# Side-chain swaps in a minibinder against a phosphatase-like domain

Our target is a beta-lactamase hydrolase-like protein phosphatase-like domain-containing protein from Alphaproteobacteria: MSDFRFVTESLSVSPQVDPADMARAAAQGFVLVINNRPDGEDPGQPSSASVEAAARAAGMDYLHVPVRGGPTPDQVEIMRAAFEAAGGPVLAFCRSGTRSIVTWSIGQALAGVDRETLVAQGYAAGYDLSGVLPA

Our starting design is an 86-residue minibinder: EKITFEELKEKALKEYNYLMEKSKNGDKEEKYKYAKELLSLLYAYFYAGYKIGFKPKDLDDFLKPLLEAVSEEIGDPDFFYDAFKQ

Predicted starting complex, target first:
């Protein structure tokens, strides 16, 4: 069972989730699930479609933004717009949560959140964001 | 003073090509080091371009193939999962 790692009131990130985790996410008040993982990365990986079906059955919206290598500027903007439109806390996941929090953090930096705040939020959640955020 | 989009691309490519050559010629540890520097460089240029007012789509068209080439150079699917992990 994956633990949802608190980043802010608007975002938690997680390693790969199972469809069964979606009821728990909904019970915790998440309104949108974002999958940043391409399908087929590992054997036995739940498909985006299976997680989407479970998320929607639990009453949440779902978005698949598969990040390969690192988020592109377009993917950063898609994520930023999704957070802005969500109207509640978002759960984002990939293999380890790293691509999800990196993509989010770049969008936050572009919106004017200072680097030190974002690096501290990442560190508290278990991630080193200092390498992607400009000084 | 604001630079043009062409000037931003020229600066980014010069630094990118330098770091990419170091990564290609490095051992496994050096490849990881330069790959992290490449990602940091590319996002720094994305941030700078966005602040100047260049459109995300234009930045995407320029940066996306460079990001993909970093992935291909590394050839390690675990790199991107762990590159920014504590």
């Amino acid at each position: 069972m994956s633990d949802f790692r608190f980043v802010t009131e608007s975002l938690s990130v997680s390693p790969q989730v199972d469809p069964a985790d979606m009821a728990r996410a909904a019970a915790q008040g998440f309104v949108l699930v974002i999958n940043n993982r391409p399908d087929g990365e590992d054997p036995g990986q739940p498909s985006s479609a299976s997680v989407e079906a479970a998320a929607r059955a639990a009453g949440m919206d779902y978005l698949h933004v598969p990040v390969r290598g690192g988020p592109t500027p377009d993917q950063v903007e898609i994520m930023r717009a999704a957070f802005e439109a969500a109207g509640g806390p978002v759960l984002a996941f990939c293999r380890s949560g790293t691509r999800s929090i990196v993509t989010w953090s770049i969008g936050q930096a572009l919106a004017g959140v200072d680097r030190e705040t974002l690096v501290a939020q990442g560190y508290a959640a278990g991630y080193d964001l200092s390498g992607v955020l400009p000084a | 003073e604001k630079i043009t989009f062409e000037e931003l691309k020229e600066k980014a490519l010069k630094e990118y090509n330098y770091l990419m050559e170091k990564s290609k010629n490095g051992d496994k540890e050096e490849k990881y080091k330069y790959a992290k520097e490449l990602l940091s460089l590319l996002y720094a240029y994305f941030y700078a371009g966005y602040k100047i007012g260049f459109k995300p789509k234009d930045l995407d068209d320029f940066l996306k193939p460079l990001l993909e080439a970093v992935s291909e150079e590394i050839g390690d699917p675990d790199f991107f999962y762990d590159a920014f992990k504590q």

Let's look at the site. Binder helix 2 lies across a hydrophobic patch that includes target Val76, Ile106 and Leu110, while helix 3 meets target Thr72, Pro73 and Asp74. Helix 4 and the binder's tail reach target Arg95, Arg99 and the loop around Tyr127.

Every structure and outcome you'll meet is a computational prediction of the interface, with no laboratory measurement behind it. We compare each design with the current lead, initially the starting sequence.

## Tyr81 to Lys

We begin on binder helix 4, where Tyr81 hydrogen-bonds to target Glu41 and rests against Arg95 and Arg99. Its backbone also bonds to target Ser96 and Thr98.

Incorporating lysine is predicted to reduce affinity, so we keep the starting design. The binder can no longer be placed reliably, leaving no new contacts to read. A positive charge beside two arginines is plausibly repelled.

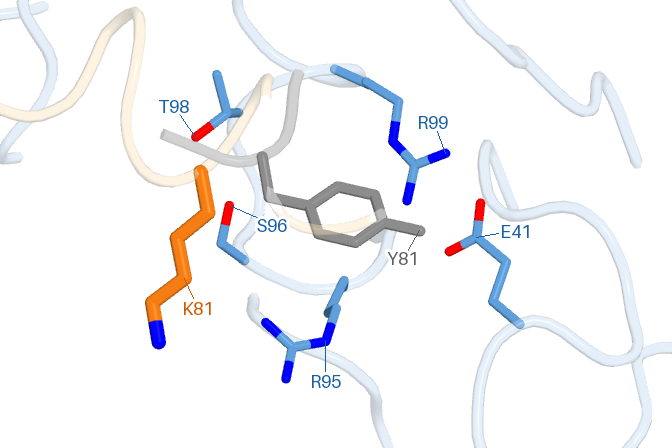
Binder Tyr81 to Lys, with the old side chain gray, the new one orange, and target Glu41, Arg95, Ser96, Thr98 and Arg99 blue. These views use one predicted model apiece and draw its polar contacts as dashes; the text goes by what most predictions agree on, which may be fewer bonds.

## Tyr81 to Asp

Now we replace that same tyrosine, next to target Glu41 and both arginines, with aspartate.

Predicted binding improves greatly, and this design becomes the current lead. Asp81 forms salt bridges with target Arg95 and Arg99 and a hydrogen bond with Ser96. Nearby, binder Phe80 gains contact with target Pro71, while binder Phe84 loses target Val102. Charge complementarity would explain both this result and the lysine one.

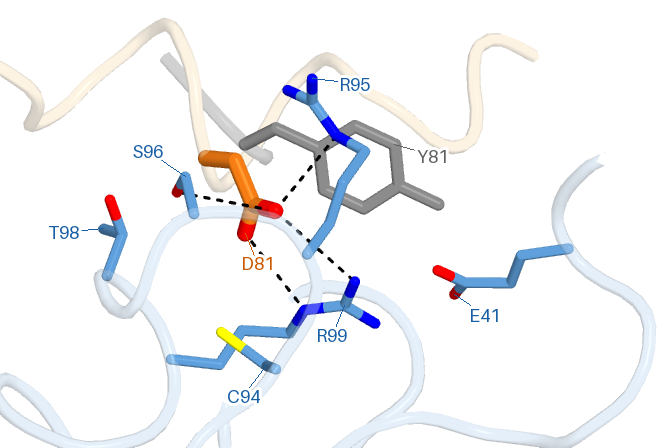
Binder Tyr81 to Asp, among target Glu41, Arg95, Ser96, Thr98 and Arg99.

## Ala44 to Ser

On binder helix 2, Ala44 only grazes target Pro134. Serine adds a hydroxyl.

In this variant, modelled recognition of the target is intact but no better, so alanine stays. Ser44 finds no lasting partner on the target, which suggests that either small residue matters little here.

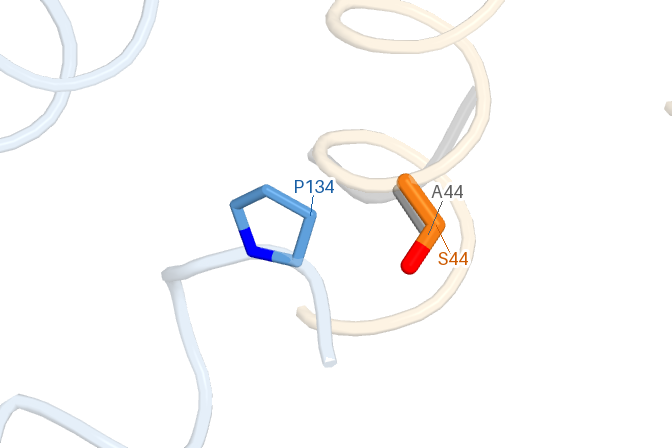
Binder Ala44 to Ser, near target Pro134.

## Phe80 to Arg

Binder Phe80 nestles between the target's Gly69, Gly70 and Pro71 and its Thr98, Arg99 and Val102. What happens with arginine there?

The swap is expected to reduce affinity, and we leave it behind. Arg80 makes a salt bridge with target Glu41, but lies against the like-charged Arg99 and gives up most of the ring's packing. Binder Asp81 also stops packing against target Thr98. The new bridge apparently cannot pay for all that.

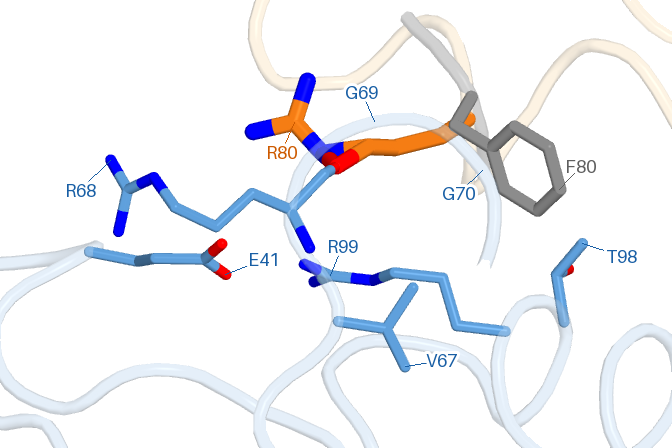
Binder Phe80 to Arg, with target Glu41, Gly69, Gly70, Thr98 and Arg99.

## Pro56 to Val

On binder helix 3, Pro56 lightly brushes target Pro73 and Glu77. This design puts valine in its place.

Computed binding improves by a wide margin, so Val56 joins Asp81 in the current lead. Valine settles against both target residues, and binder Lys51 gains a hydrogen bond to the backbone of target Leu110. Binder Leu67 and Asp81 lose packing against target Thr72 and Ser96, respectively. The benefit may come from closer local packing, from lifting proline's backbone constraint, or both.

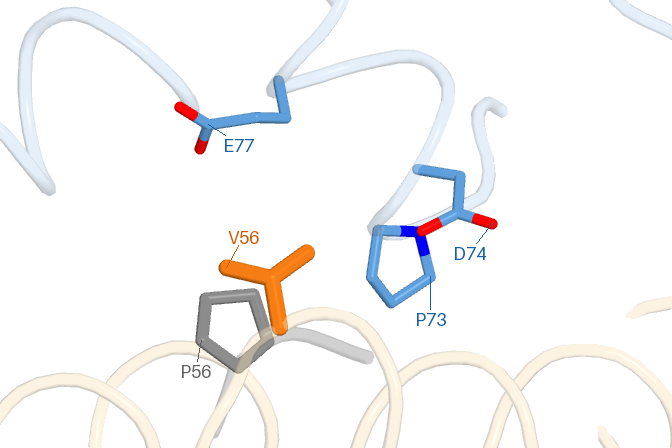
Binder Pro56 to Val, beside target Pro73, Asp74 and Glu77.

## Leu63 to Trp and Asp81 to Gln

Here two swaps come together. Binder Leu63, which touches target Pro73, becomes tryptophan. Binder Asp81, paired with target Arg95 and Arg99, becomes glutamine.

In this variant, predicted recognition is far poorer, and neither swap is kept. Trp63 still touches Pro73. Gln81 leans on Arg95, but the salt bridges and the hydrogen bond to target Ser96 are gone, as is binder Lys51's bond to target Leu110. Losing the charge is a likely cause, though we cannot separate it from the tryptophan's bulk.

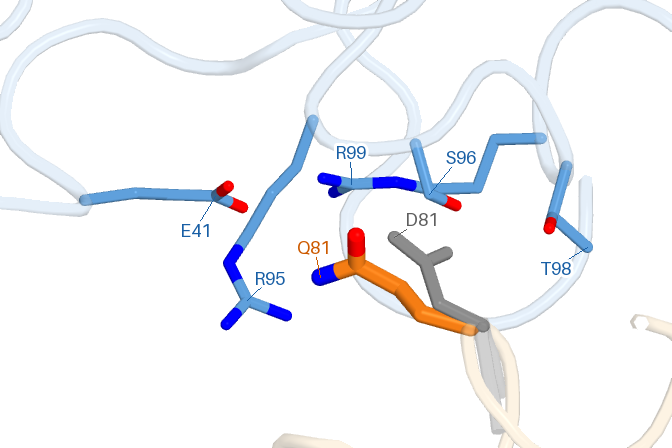
Binder Asp81 to Gln, with target Arg95, Ser96, Thr98 and Arg99.

## Asp60 to Tyr

Binder Asp60, on helix 3, hydrogen-bonds to target Thr72 and the backbone of Asp74. It sits against target Pro73 and close to Asp74's negative charge.

Incorporating tyrosine is predicted to reduce affinity sharply, so the current lead stands. No dependable bound arrangement emerges. The aspartate seems to cap the start of a target helix, a job that a large ring would probably do poorly.

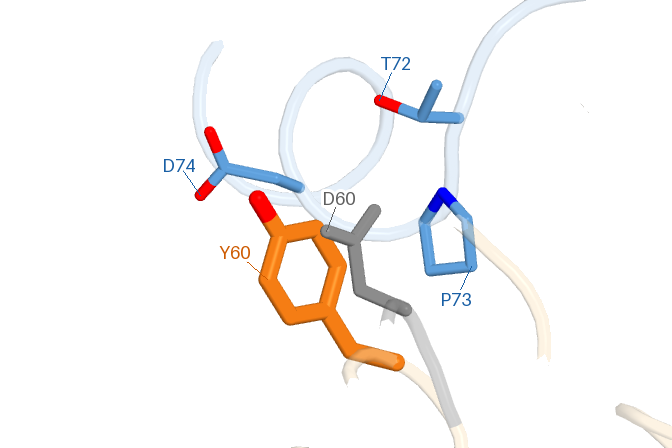
Binder Asp60 to Tyr, beside target Thr72, Pro73 and Asp74.

## Tyr47 to Ile

Back on binder helix 2, Tyr47 covers target Ala109, Leu110 and Pro134.

After the swap to isoleucine, modelled binding remains comparable, and tyrosine stays. Ile47 holds those contacts and adds target Ile106, while binder Ala44 settles against Pro134. However, binder Ser40, Lys51 and Asp81 lose hydrogen bonds to the target. The gains and losses may cancel, and the patch appears to accept either hydrophobic shape.

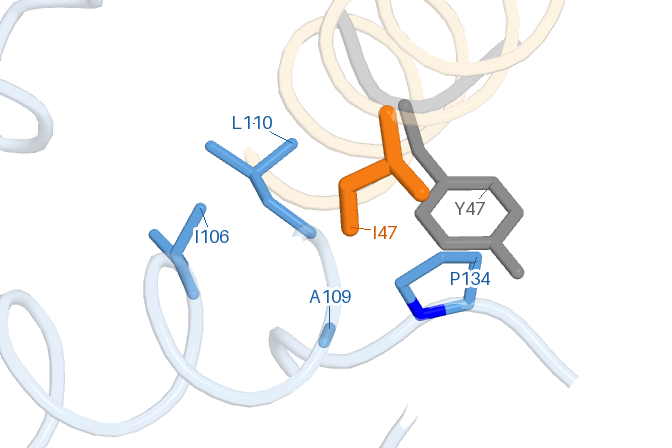
Binder Tyr47 to Ile, with target Ile106, Ala109, Leu110 and Pro134.

## Asp60 to Asn

We return to binder Asp60, bonded to target Thr72 and the Asp74 backbone, and try its neutral counterpart.

In the asparagine variant, predicted recognition is essentially unchanged, and we retain aspartate. Asn60 preserves those bonds and adds one to the Asp74 side chain. Set beside the tyrosine result, this suggests that size and hydrogen bonding matter more here than charge.

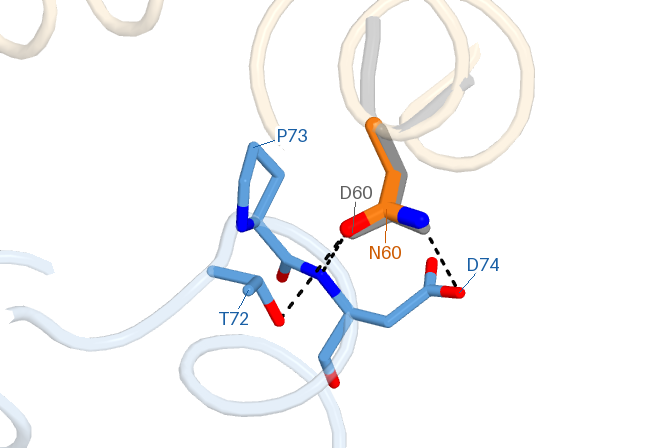
Binder Asp60 to Asn, beside target Thr72, Pro73 and Asp74.

## Gln86 to Asn

At the binder's tip, Gln86 lies along target Tyr123, Gly126 and Tyr127. Asparagine is one carbon shorter.

Incorporating it is not expected to alter affinity appreciably, so glutamine remains. Asn86 keeps the same neighbors and hydrogen-bonds to the backbones of target Tyr123 and Gly126. At an exposed chain end, such bonds may do little more than replace bonds to water.

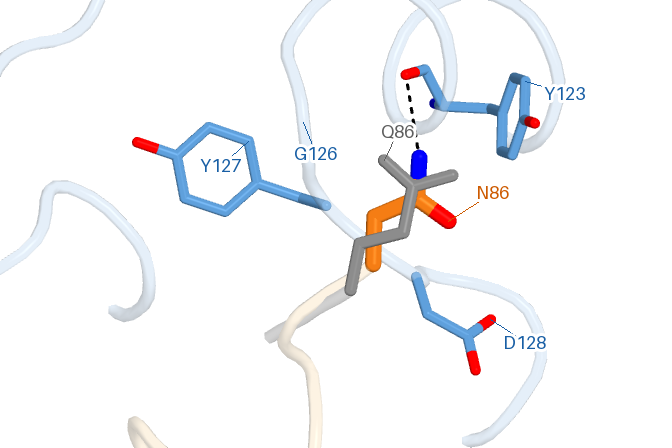
Binder Gln86 to Asn, with target Tyr123, Gly126, Tyr127 and Asp128.

## Leu39 to Tyr and Ser71 to His

Binder Leu39, on helix 2, has no consistent target contact and becomes tyrosine. Binder Ser71, on helix 3, just reaches target Arg68 and Gly69 and becomes histidine.

Predicted binding improves, and both swaps enter the current lead. His71 rests against Arg68 and Gly69, while Tyr39 skims target Gly69 and Gly70. Binder Asp81 also gains packing against target Ser96 and hydrogen bonds with Ser96 and Thr98. Fuller coverage of the glycine loop may be the reason, but we can't credit either swap alone.

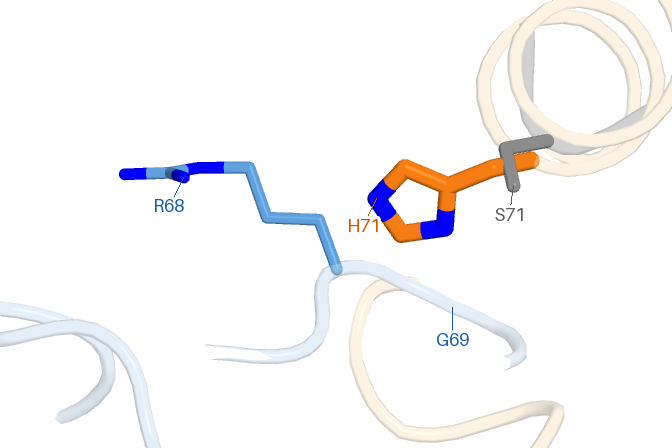
Binder Ser71 to His, beside target Arg68 and Gly69.

## Lys85 to Gln

In the binder's tail, Lys85 makes only glancing contact with target Ser96, Thr98 and Gly126 through Asp128.

In the glutamine variant, computed recognition is about the same, and the current lead holds. Gln85 lies against target Tyr127, a contact that seems to add little.

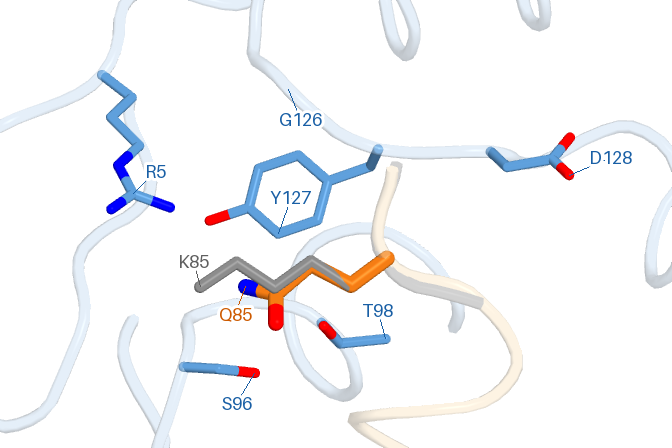
Binder Lys85 to Gln, with target Ser96, Thr98, Tyr127 and Asp128.

## Lys85 to Leu

Suppose that same lysine, loosely touching target Ser96 and Tyr127, becomes a hydrophobic leucine.

This swap is predicted to leave affinity much as it is, so lysine stays. Leu85 packs against both target residues. With charged, polar and hydrophobic side chains faring alike, this position probably contributes little.

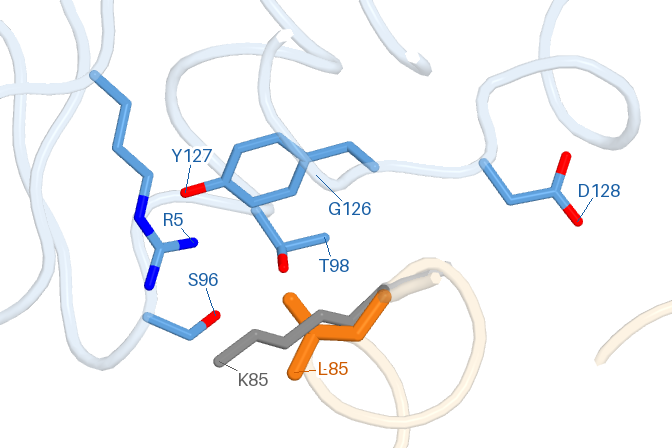
Binder Lys85 to Leu, with target Ser96, Thr98, Tyr127 and Asp128.

## Lys64 to Arg

Binder Lys64, on helix 3, leans against target Thr72. Arginine offers the same charge on a broader group.

Modelled binding remains comparable, and we keep lysine. Arg64 touches the same threonine, as binder Leu67 now does again. The two long side chains appear to do the same job.

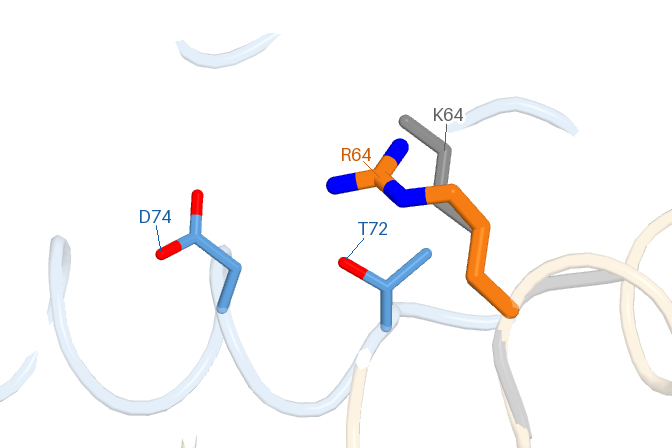
Binder Lys64 to Arg, near target Thr72 and Asp74.

## Phe84 to Trp

On binder helix 4, Phe84 sits on target Gly131 and Val132, and its backbone hydrogen-bonds to that of target Asp128.

In the tryptophan variant, predicted recognition is preserved without a clear gain, so phenylalanine stays. Trp84 keeps those contacts and extends to target Thr98 and Val102. There seems to be room for a larger ring, though the contacts don't explain why it brings no benefit.

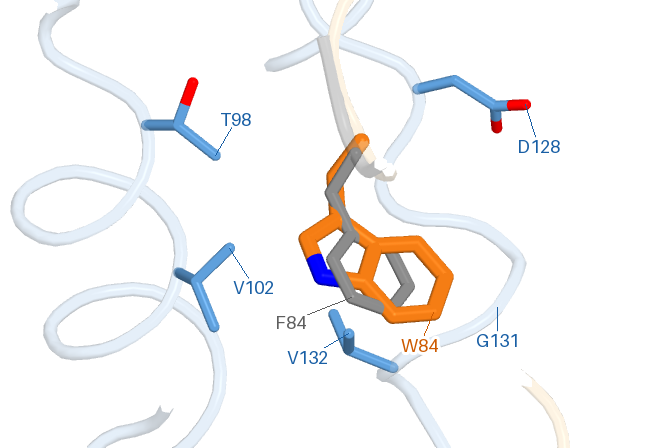
Binder Phe84 to Trp, with target Thr98, Val102, Asp128, Gly131 and Val132.

## Phe84 to Arg

Now we exchange that ring, resting on target Gly131 and Val132 near Asp128, for arginine.

Incorporating arginine is predicted to reduce affinity, and the current lead is unchanged. Arg84 makes no sustained target contact. Binder Ser40 loses its bond to target Gly131, binder Phe80 trades target Pro71 and Arg99 for Val132, and binder Asp78 comes near the like-charged target Glu41. Removing the aromatic ring may unsettle the surrounding interface.

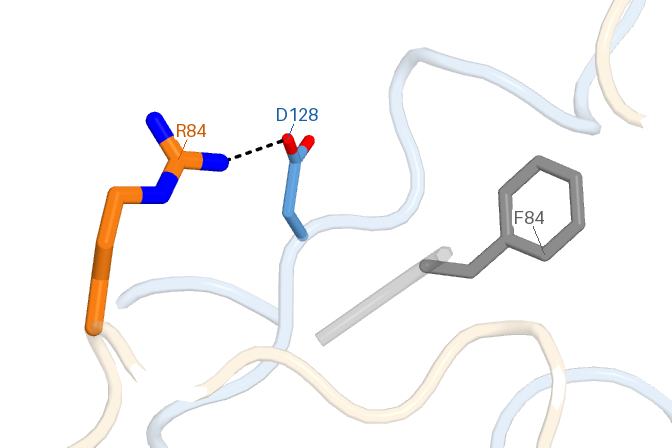
Binder Phe84 to Arg near target Asp128, with the old binder laid onto the new pose.

## What this target wants

The best design overall carries Leu39 to Tyr, Pro56 to Val, Ser71 to His and Tyr81 to Asp. Its interface is modelled with confidence, and it is predicted to bind far better than the start.

Here is its sequence: EKITFEELKEKALKEYNYLMEKSKNGDKEEKYKYAKELYSLLYAYFYAGYKIGFKVKDLDDFLKPLLEAVHEEIGDPDFFDDAFKQ

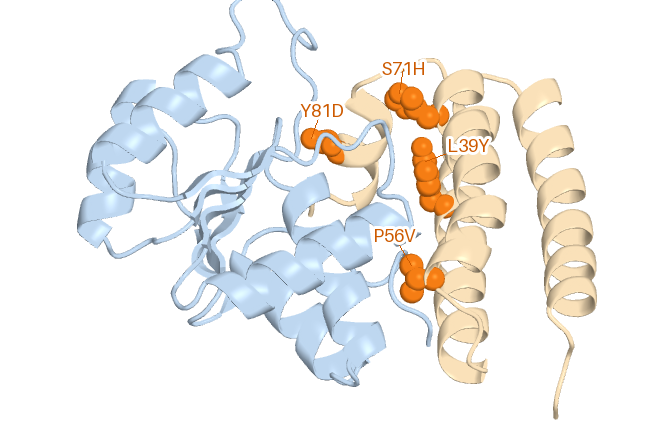
The whole final complex, with the target pale blue, the binder pale orange, and side chains that differ from the start as orange spheres.

The predictions most strongly favor aspartate at binder position 81, facing target Arg95 and Arg99, and valine at 56, against target Pro73 and Glu77. They also favor a short hydrogen-bonding residue, aspartate or asparagine, at binder position 60, and aromatic rings at 80 and 84. Binder Tyr39 and His71 are favored as a pair.

Binder Tyr43, Phe46, Tyr47 and Tyr50 cover the hydrophobic patch, though of these we vary only position 47, where isoleucine does about as well. Binder positions 44, 64, 85 and 86 tolerate the swaps we try without clear gain.

The predictions argue against positive charge at binder positions 80, 81 and 84, a bulky ring at 60, and the combination of Trp63 with Gln81. Extra contacts alone often leave predicted binding unchanged, so match the target's charge and shape first.